# Design review of an antibody Fv against a bacterial endonuclease

The target was a bacterial endonuclease.

Target sequence: MPFHVYILRSESTNRFYIGQTQDLEERLVYHNANYSKSLRNRGPWHLVYKQGYSTRVEAVRRERQIKSWKDRDMIERLVRASR

Starting Fv, numbered sequentially along each chain: VH: DVQLQESGPSLVKPSQTLSLTCSVTGDSISSYGWSWIRKFPGNRLEYMGYVRKSGSTYYNPSLKSRISITRDTSKNQYYLDLNSVTTEDTATYYCANLLLAYWGQGTLVTVSA VL: DIVLTQSPATLSVTPGNSVSLSCRASQSVDEELHWYQQKSHESPRLLIKAADDRVSGIPSRFSGSGSGTDFTLSINSVETEDFGMYFCQQRYSQPTTFGGGTKLEIK

Here is the predicted structure of the unmutated complex.
């Protein structure tokens, strides 16, 4: 499963960030070094959810689906269920 | 303070393997990811690949099966091997941290018969 | 691969004047565009990350802007130590790629 949808939680703000990637380990380092504007200065960010997919299209579709909820409680439930 | 320094031959013959060492001081290489980058004559930069903190690697598809990046945590060094070189592999080679914020000084490697 | 096209290839400027360097991506990289300076016989130096976030220790005369596909590095009141090569770099999508560079030289 080379593609991942992931959710980060900010330790300082408790906000969630939803993304997709081919390299989750590299991506987490990148975000916590403030290389992306949307996460800048709101770290540290911790991985709280991941799901693998065989294609980029599947991962992008799931990313868009989760973002479309615009509902913190739904994201919290997803994160809790994945534990 | 983290410092990186490249070492290896300055001249390699075509068809041979180009082998370089990056010596890291000031922190353990097992705590971070590390990259190789090269700059061709004419100022074109190419990202070659990296080794992750976990020890797994990523290689630029343009280099495919010719490239290997390895590390030796006991020596605090990581390595580049580039197989079957041609004159088109002549470049200045840099080691750097994963995100390219800290770079070594660079080493020019010429591939010539 | 995402292609980054930098223009102009060479920019001649008198110290004290201001310049803008362009980087255009072949597809959107959001704000994940980074700028490097490389002077003769030196390693690249990260100037700006994430389009507009100037790295600690970089003079305030350097600034970045843009999003999506069009990005600009601005240097206000160029100083003699600013001459050299400037590269943009994206890490939005693998493989990581660099622009072809802009050479900033004395007029």

None of these binders was made or assayed; all structures and binding effects are predictions.

## Variant 1

With heavy-chain leucine 99 to phenylalanine and light-chain arginine 91 to tryptophan, predicted affinity fell far below that of the starting design. The leucine had nestled against target Val29, Tyr30 and Tyr35, and the arginine had formed a salt bridge with target Glu26. No reliable complex emerged; added bulk or lost charge may have been responsible.

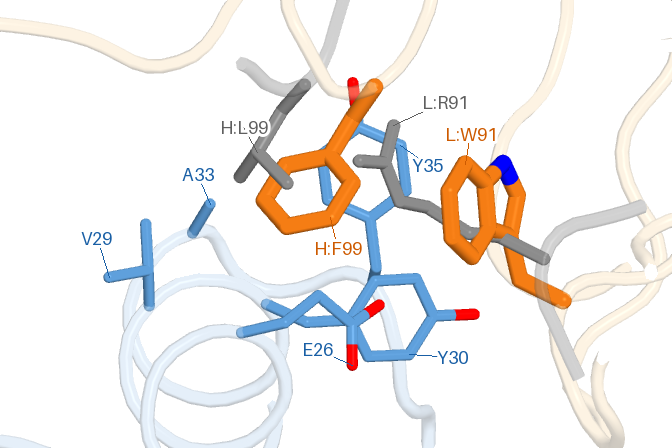
Heavy-chain leucine 99 to phenylalanine and light-chain arginine 91 to tryptophan (old side chains gray, new orange), with target Glu26, Tyr30 and Tyr35 (blue). Only one of the repeated predictions is pictured each time, with dashes for its possible hydrogen bonds; the description keeps to bonds found in a majority of the models.

## Variant 2

For heavy-chain alanine 101 to tryptophan with light-chain alanine 50 to leucine, modelled binding strength shrank sharply. Both alanines had bordered target Tyr35, where larger groups may not have fitted, though the variant could not be placed with confidence.

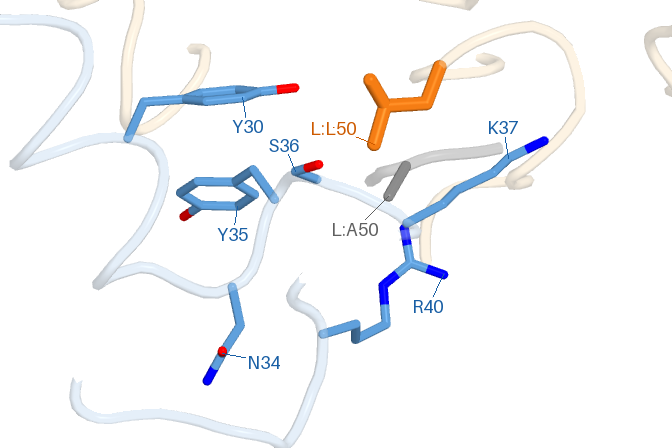
Light-chain alanine 50 to leucine, with target Tyr35 and Ser36.

## Variant 3

The binder was altered by heavy-chain tyrosine 50 to methionine and light-chain aspartate 52 to tyrosine. Its predicted grip was thereby loosened. Methionine still touched target Glu26 but lost the hydrogen bond to target Asp23, and the aspartate's salt bridges to target Lys37 and Arg40 vanished. New polar contacts nearby apparently did not compensate.

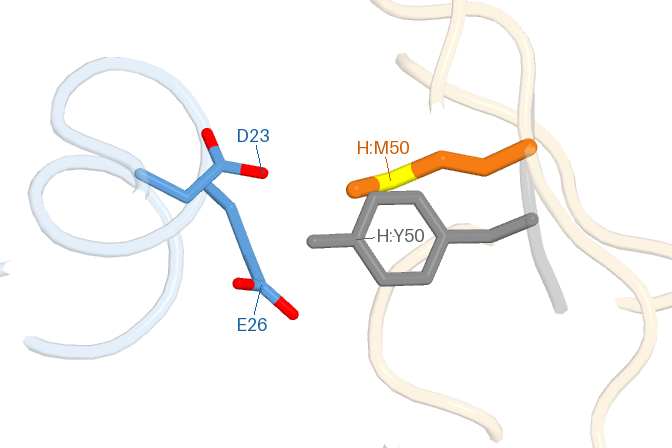
Heavy-chain tyrosine 50 to methionine, with target Asp23 and Glu26.

## Variant 4

Heavy-chain leucine 98 to glutamine with leucine 99 to alanine was predicted to bind more weakly than the starting design. In this CDR-H3 pair, glutamine gained a hydrogen bond to target Glu26. Alanine kept the backbone bond to target Tyr35 but gave up packing against target Val29, Tyr30 and Tyr35, a plausible cost.

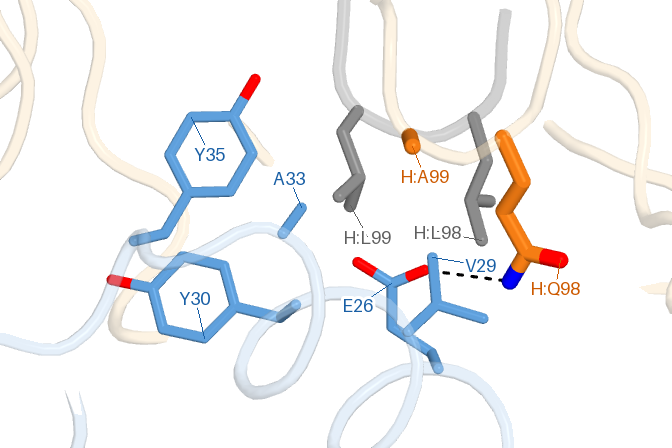
Heavy-chain leucine 98 to glutamine and leucine 99 to alanine, with target Glu26, Val29, Tyr30 and Tyr35.

## Variant 5

Taken together, heavy-chain arginine 52 to threonine and serine 54 to asparagine gave about the same predicted affinity and were not kept. CDR-H2 lost its salt bridge to target Asp23, but both new residues hydrogen-bonded to target Glu25 and lay against it, perhaps an even trade.

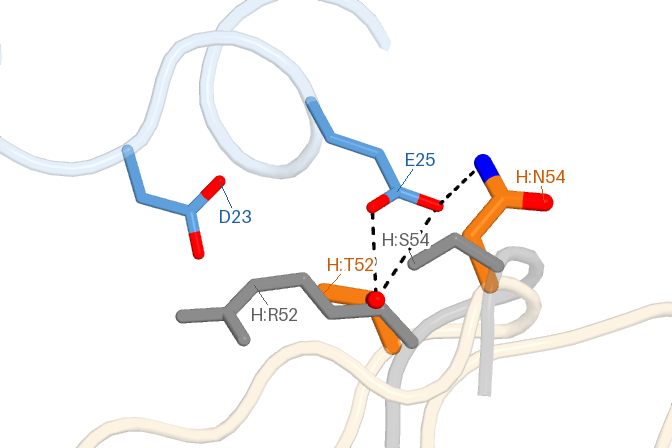
Heavy-chain arginine 52 to threonine and serine 54 to asparagine, with target Asp23 and Glu25.

## Variant 6

With light-chain lysine 49 to histidine and glutamine 94 to histidine, predicted affinity rose, making this the best design so far. The framework lysine had contacted target Ala33 through Tyr35. Its replacement hydrogen-bonded to target Tyr30 and Ser36 and rested against target Tyr35 and Leu39, a patch that plausibly suited a ring. Light-chain His94 added a backbone hydrogen bond to target Gln22. The binder also shifted, and neither replacement could be credited alone.

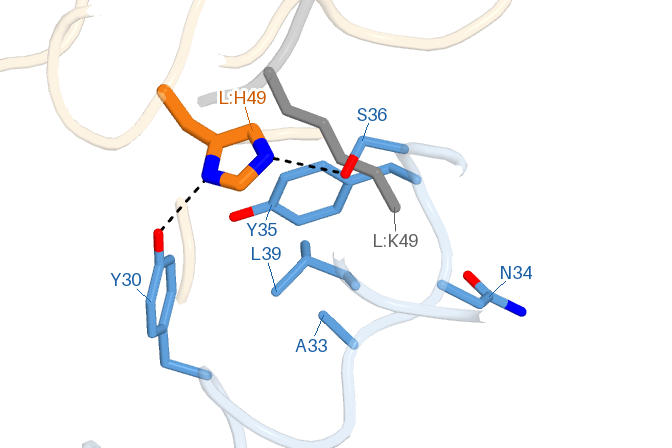
Light-chain lysine 49 to histidine, with target Tyr30, Tyr35, Ser36 and Leu39.

## Variant 7

For heavy-chain arginine 52 to asparagine with leucine 98 to arginine, computed binding strength shrank greatly. No dependable structure resulted. The pair removed the charge partnering target Asp23 and put one where leucine had touched target Glu26 and Val29, possibly spoiling nonpolar packing.

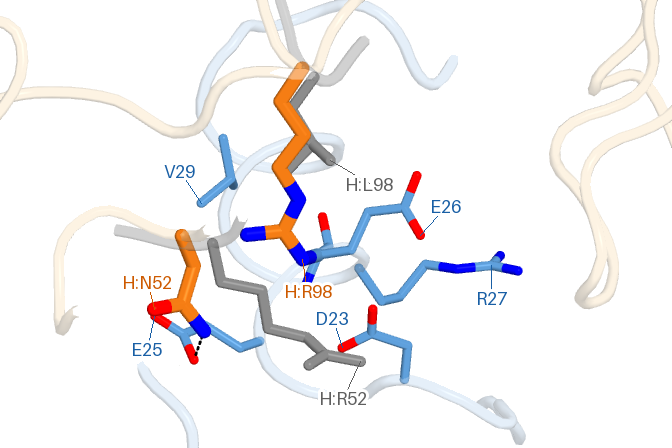
Heavy-chain arginine 52 to asparagine and leucine 98 to arginine, with target Asp23, Glu26 and Val29.

## Variant 8

The binder was altered by light-chain glutamate 32 to glutamine and serine 93 to tyrosine. Its predicted grip stayed about as it was, and neither was retained. Glutamine touched target Arg27 without the former salt bridge, and tyrosine lost serine's hydrogen bonds to target Gln22 and Arg56. Those bonds may have mattered little, or a new one to the target Tyr35 backbone offset them.

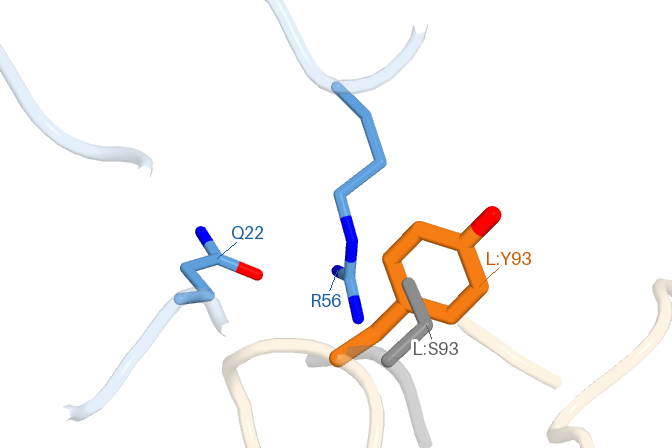
Light-chain serine 93 to tyrosine, with target Gln22 and Arg56.

## Variant 9

Heavy-chain tyrosine 50 to proline and leucine 99 to isoleucine, with light-chain tyrosine 92 to aspartate, gave weaker predicted binding than the best design so far. Proline lost the hydrogen bond to target Asp23, and isoleucine no longer reached target Glu26. Aspartate formed a salt bridge with target Arg56, apparently too little to offset these losses and the missing ring.

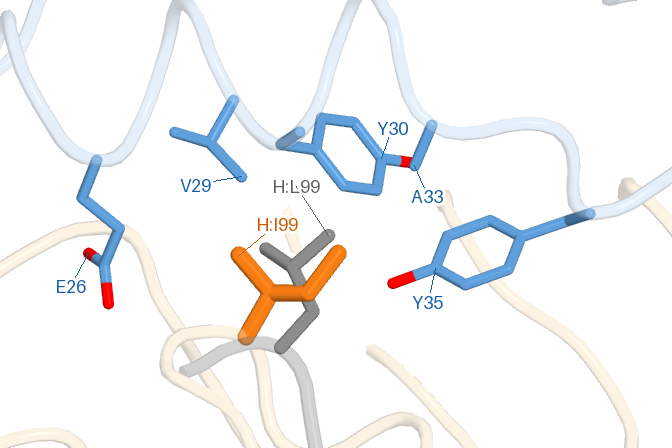
Heavy-chain leucine 99 to isoleucine, with target Glu26, Val29, Tyr30 and Tyr35.

## Variant 10

Taken together, light-chain aspartate 53 to glutamate and tyrosine 92 to tryptophan left the binder modelled as far less tightly bound. The longer acid moved from target Ser36 to Ser38 and Arg42. Tryptophan still lay against target Gln20 and Arg56 but lost the hydrogen bond to the former. These modest changes did not explain so large a drop.

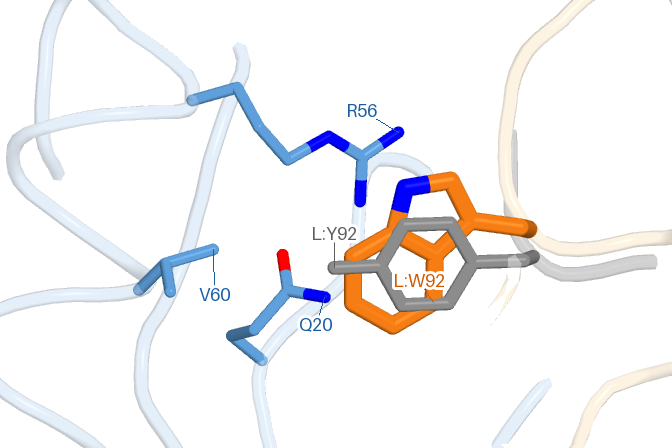
Light-chain tyrosine 92 to tryptophan, with target Gln20 and Arg56.

## Variant 11

With light-chain histidine 49 to threonine, valine 55 to tyrosine and tyrosine 92 to glutamine, predicted affinity fell steeply. The binding geometry was uncertain. Removing the rings beside target Tyr30 and Arg56 may have cost packing, while enlarging the valine may have crowded target Tyr35.

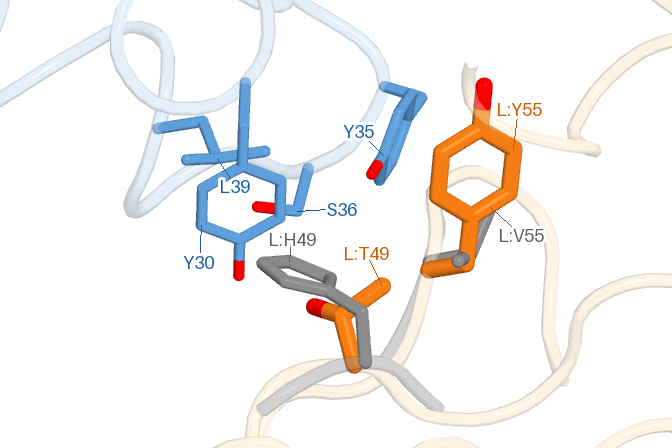
Light-chain histidine 49 to threonine and valine 55 to tyrosine, overlaid on the earlier pose, with target Tyr30 and Tyr35.

## Variant 12

For heavy-chain arginine 52 to lysine with light-chain valine 55 to tryptophan, predicted binding strength shrank drastically, and no trustworthy complex was found. Lysine kept the charge that had paired with target Asp23, though not arginine's geometry. Tryptophan again put bulk beside target Tyr35, a possible but unisolated cause.

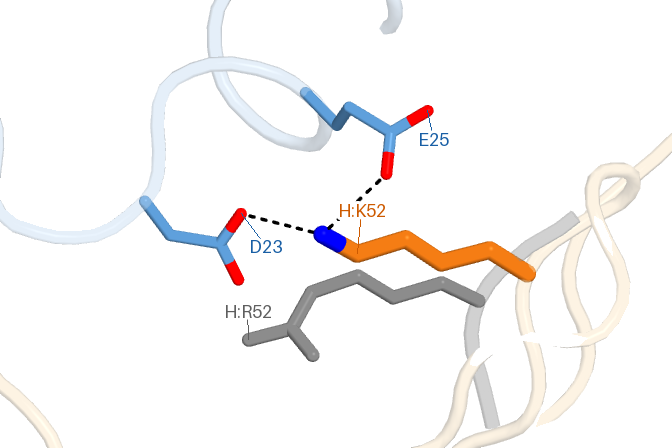
Heavy-chain arginine 52 to lysine, with target Asp23 and Glu25.

## Variant 13

The binder was altered by heavy-chain tyrosine 50 to leucine and serine 54 to isoleucine, plus light-chain tyrosine 92 to tryptophan. Its modelled grip was greatly loosened, and its placement was unclear. Each replacement removed a hydroxyl, near target Asp23, Glu25 and Gln20 respectively, which probably suited these polar sites poorly.

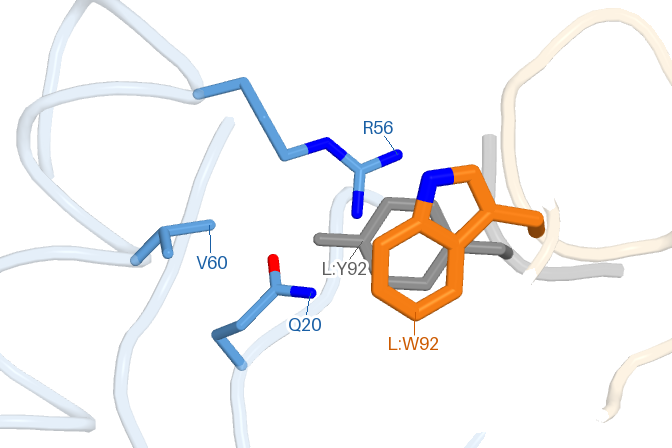
Light-chain tyrosine 92 to tryptophan, with target Gln20, Arg56 and Val60.

## Variant 14

Light-chain histidine 49 to tyrosine with histidine 94 to glutamine was predicted to bind more strongly than the best design so far, and replaced it. Tyrosine traded histidine's hydrogen bonds for one to the target Tyr30 backbone and lay against target Tyr30, Ala33, Tyr35 and Leu39. The restored glutamine only grazed target Gln22 and Asp23. Light-chain Tyr49 was now the sole difference from the start, so it accounted for the gain over that design.

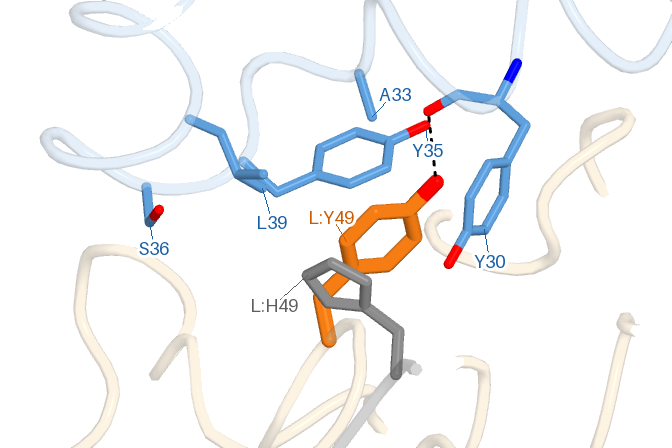
Light-chain histidine 49 to tyrosine, with target Tyr30, Ala33, Tyr35 and Leu39.

## Variant 15

Taken together, light-chain glutamate 32 to valine, glutamine 94 to leucine and threonine 96 to serine tightened predicted binding, and all were carried forward. Valine gave up the salt bridge to target Arg27 but stayed against target Tyr30, whose ring may have preferred a nonpolar neighbor. Leucine settled against target Gln22 and made a backbone hydrogen bond to it. Serine, like threonine, had no lasting target contact. Their shares could not be separated.

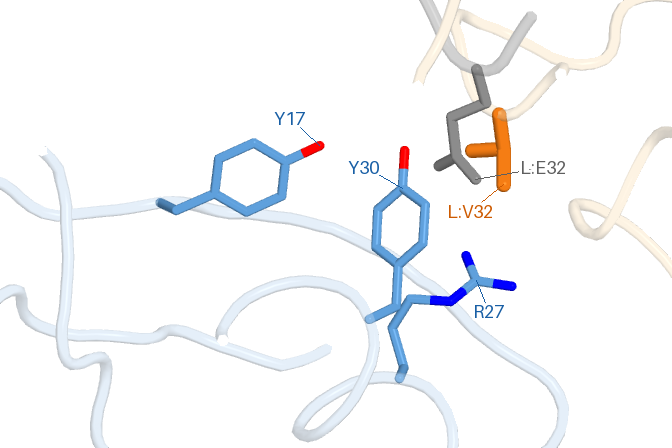
Light-chain glutamate 32 to valine, with target Arg27 and Tyr30.

## Variant 16

With heavy-chain arginine 52 to glycine and serine 54 to glycine, plus light-chain aspartate 53 to alanine, predicted affinity fell sharply. Salt bridges to target Asp23 and Arg42 disappeared, along with these positions' hydrogen bonds to target Glu25 and Ser36. Stripping two polar patches at once was the likely cause.

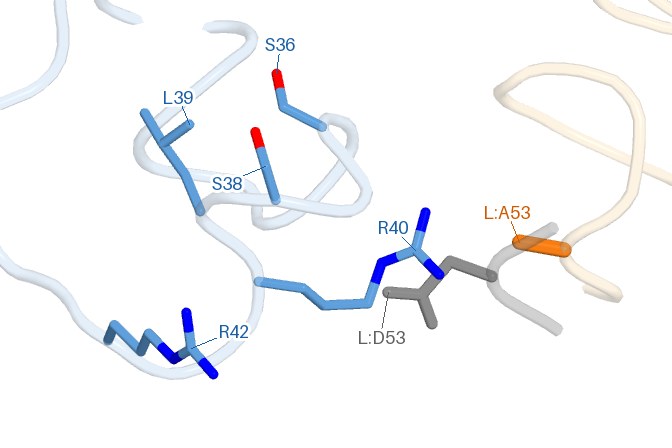
Light-chain aspartate 53 to alanine, with target Ser36, Leu39 and Arg42.

## Variant 17

For heavy-chain alanine 101 to leucine with tyrosine 102 to isoleucine, computed binding strength shrank severely. Both original residues had rested against target Tyr35. Branched side chains may have disrupted that fit, but there was no credible structure to confirm it.

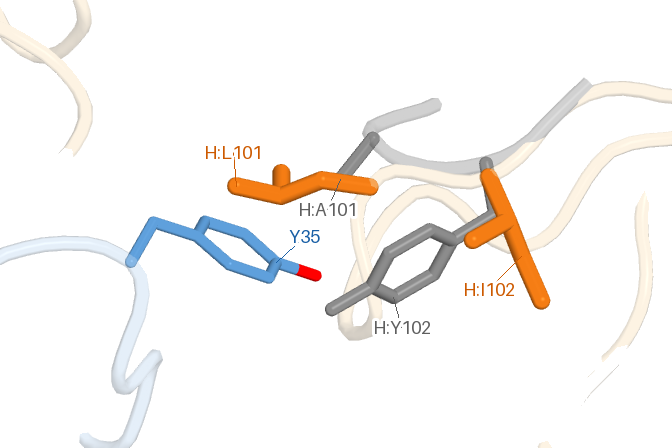
Heavy-chain alanine 101 to leucine and tyrosine 102 to isoleucine, overlaid on the earlier pose, with target Tyr35.

## What the predictions favored

Variant 15 was the best overall, with far better predicted binding than the start. It carried light-chain Val32, Tyr49, Leu94 and Ser96.

Final sequence: VH: DVQLQESGPSLVKPSQTLSLTCSVTGDSISSYGWSWIRKFPGNRLEYMGYVRKSGSTYYNPSLKSRISITRDTSKNQYYLDLNSVTTEDTATYYCANLLLAYWGQGTLVTVSA VL: DIVLTQSPATLSVTPGNSVSLSCRASQSVDEVLHWYQQKSHESPRLLIYAADDRVSGIPSRFSGSGSGTDFTLSINSVETEDFGMYFCQQRYSLPSTFGGGTKLEIK

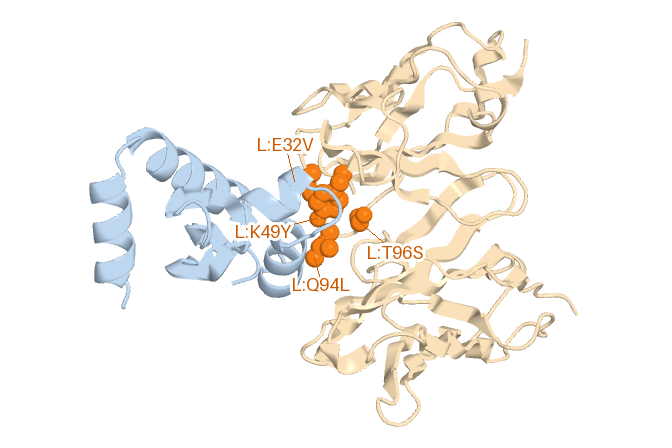
The final complex, target pale blue and binder pale orange, with side chains differing from the start as orange spheres.

The predictions favored a snug, largely nonpolar enclosure of target Tyr30 and Tyr35. The clearest preference was for tyrosine at light-chain position 49. Heavy-chain Leu99, Ala101 and Tyr102 and light-chain Val32 and Val55 also lined this patch, with heavy-chain Leu98 against target Val29.

Around that core, the best design kept matched polar partners: heavy-chain Tyr50, Arg52 and Ser54 for target Asp23 and Glu25, light-chain Arg91 for target Glu26, light-chain Asp53 for target Ser36 and Arg42, and light-chain Tyr92 for target Gln20. The salt bridge to target Arg27 appeared dispensable, and the one to target Asp23 seemed exchangeable for other polar contacts.

The predictions argued against enlarging heavy-chain Ala101 or light-chain Ala50 and Val55, replacing the CDR-H3 leucines, or giving up heavy-chain Tyr50 or light-chain Tyr92. These warnings all came from combined replacements, so each remained an inference.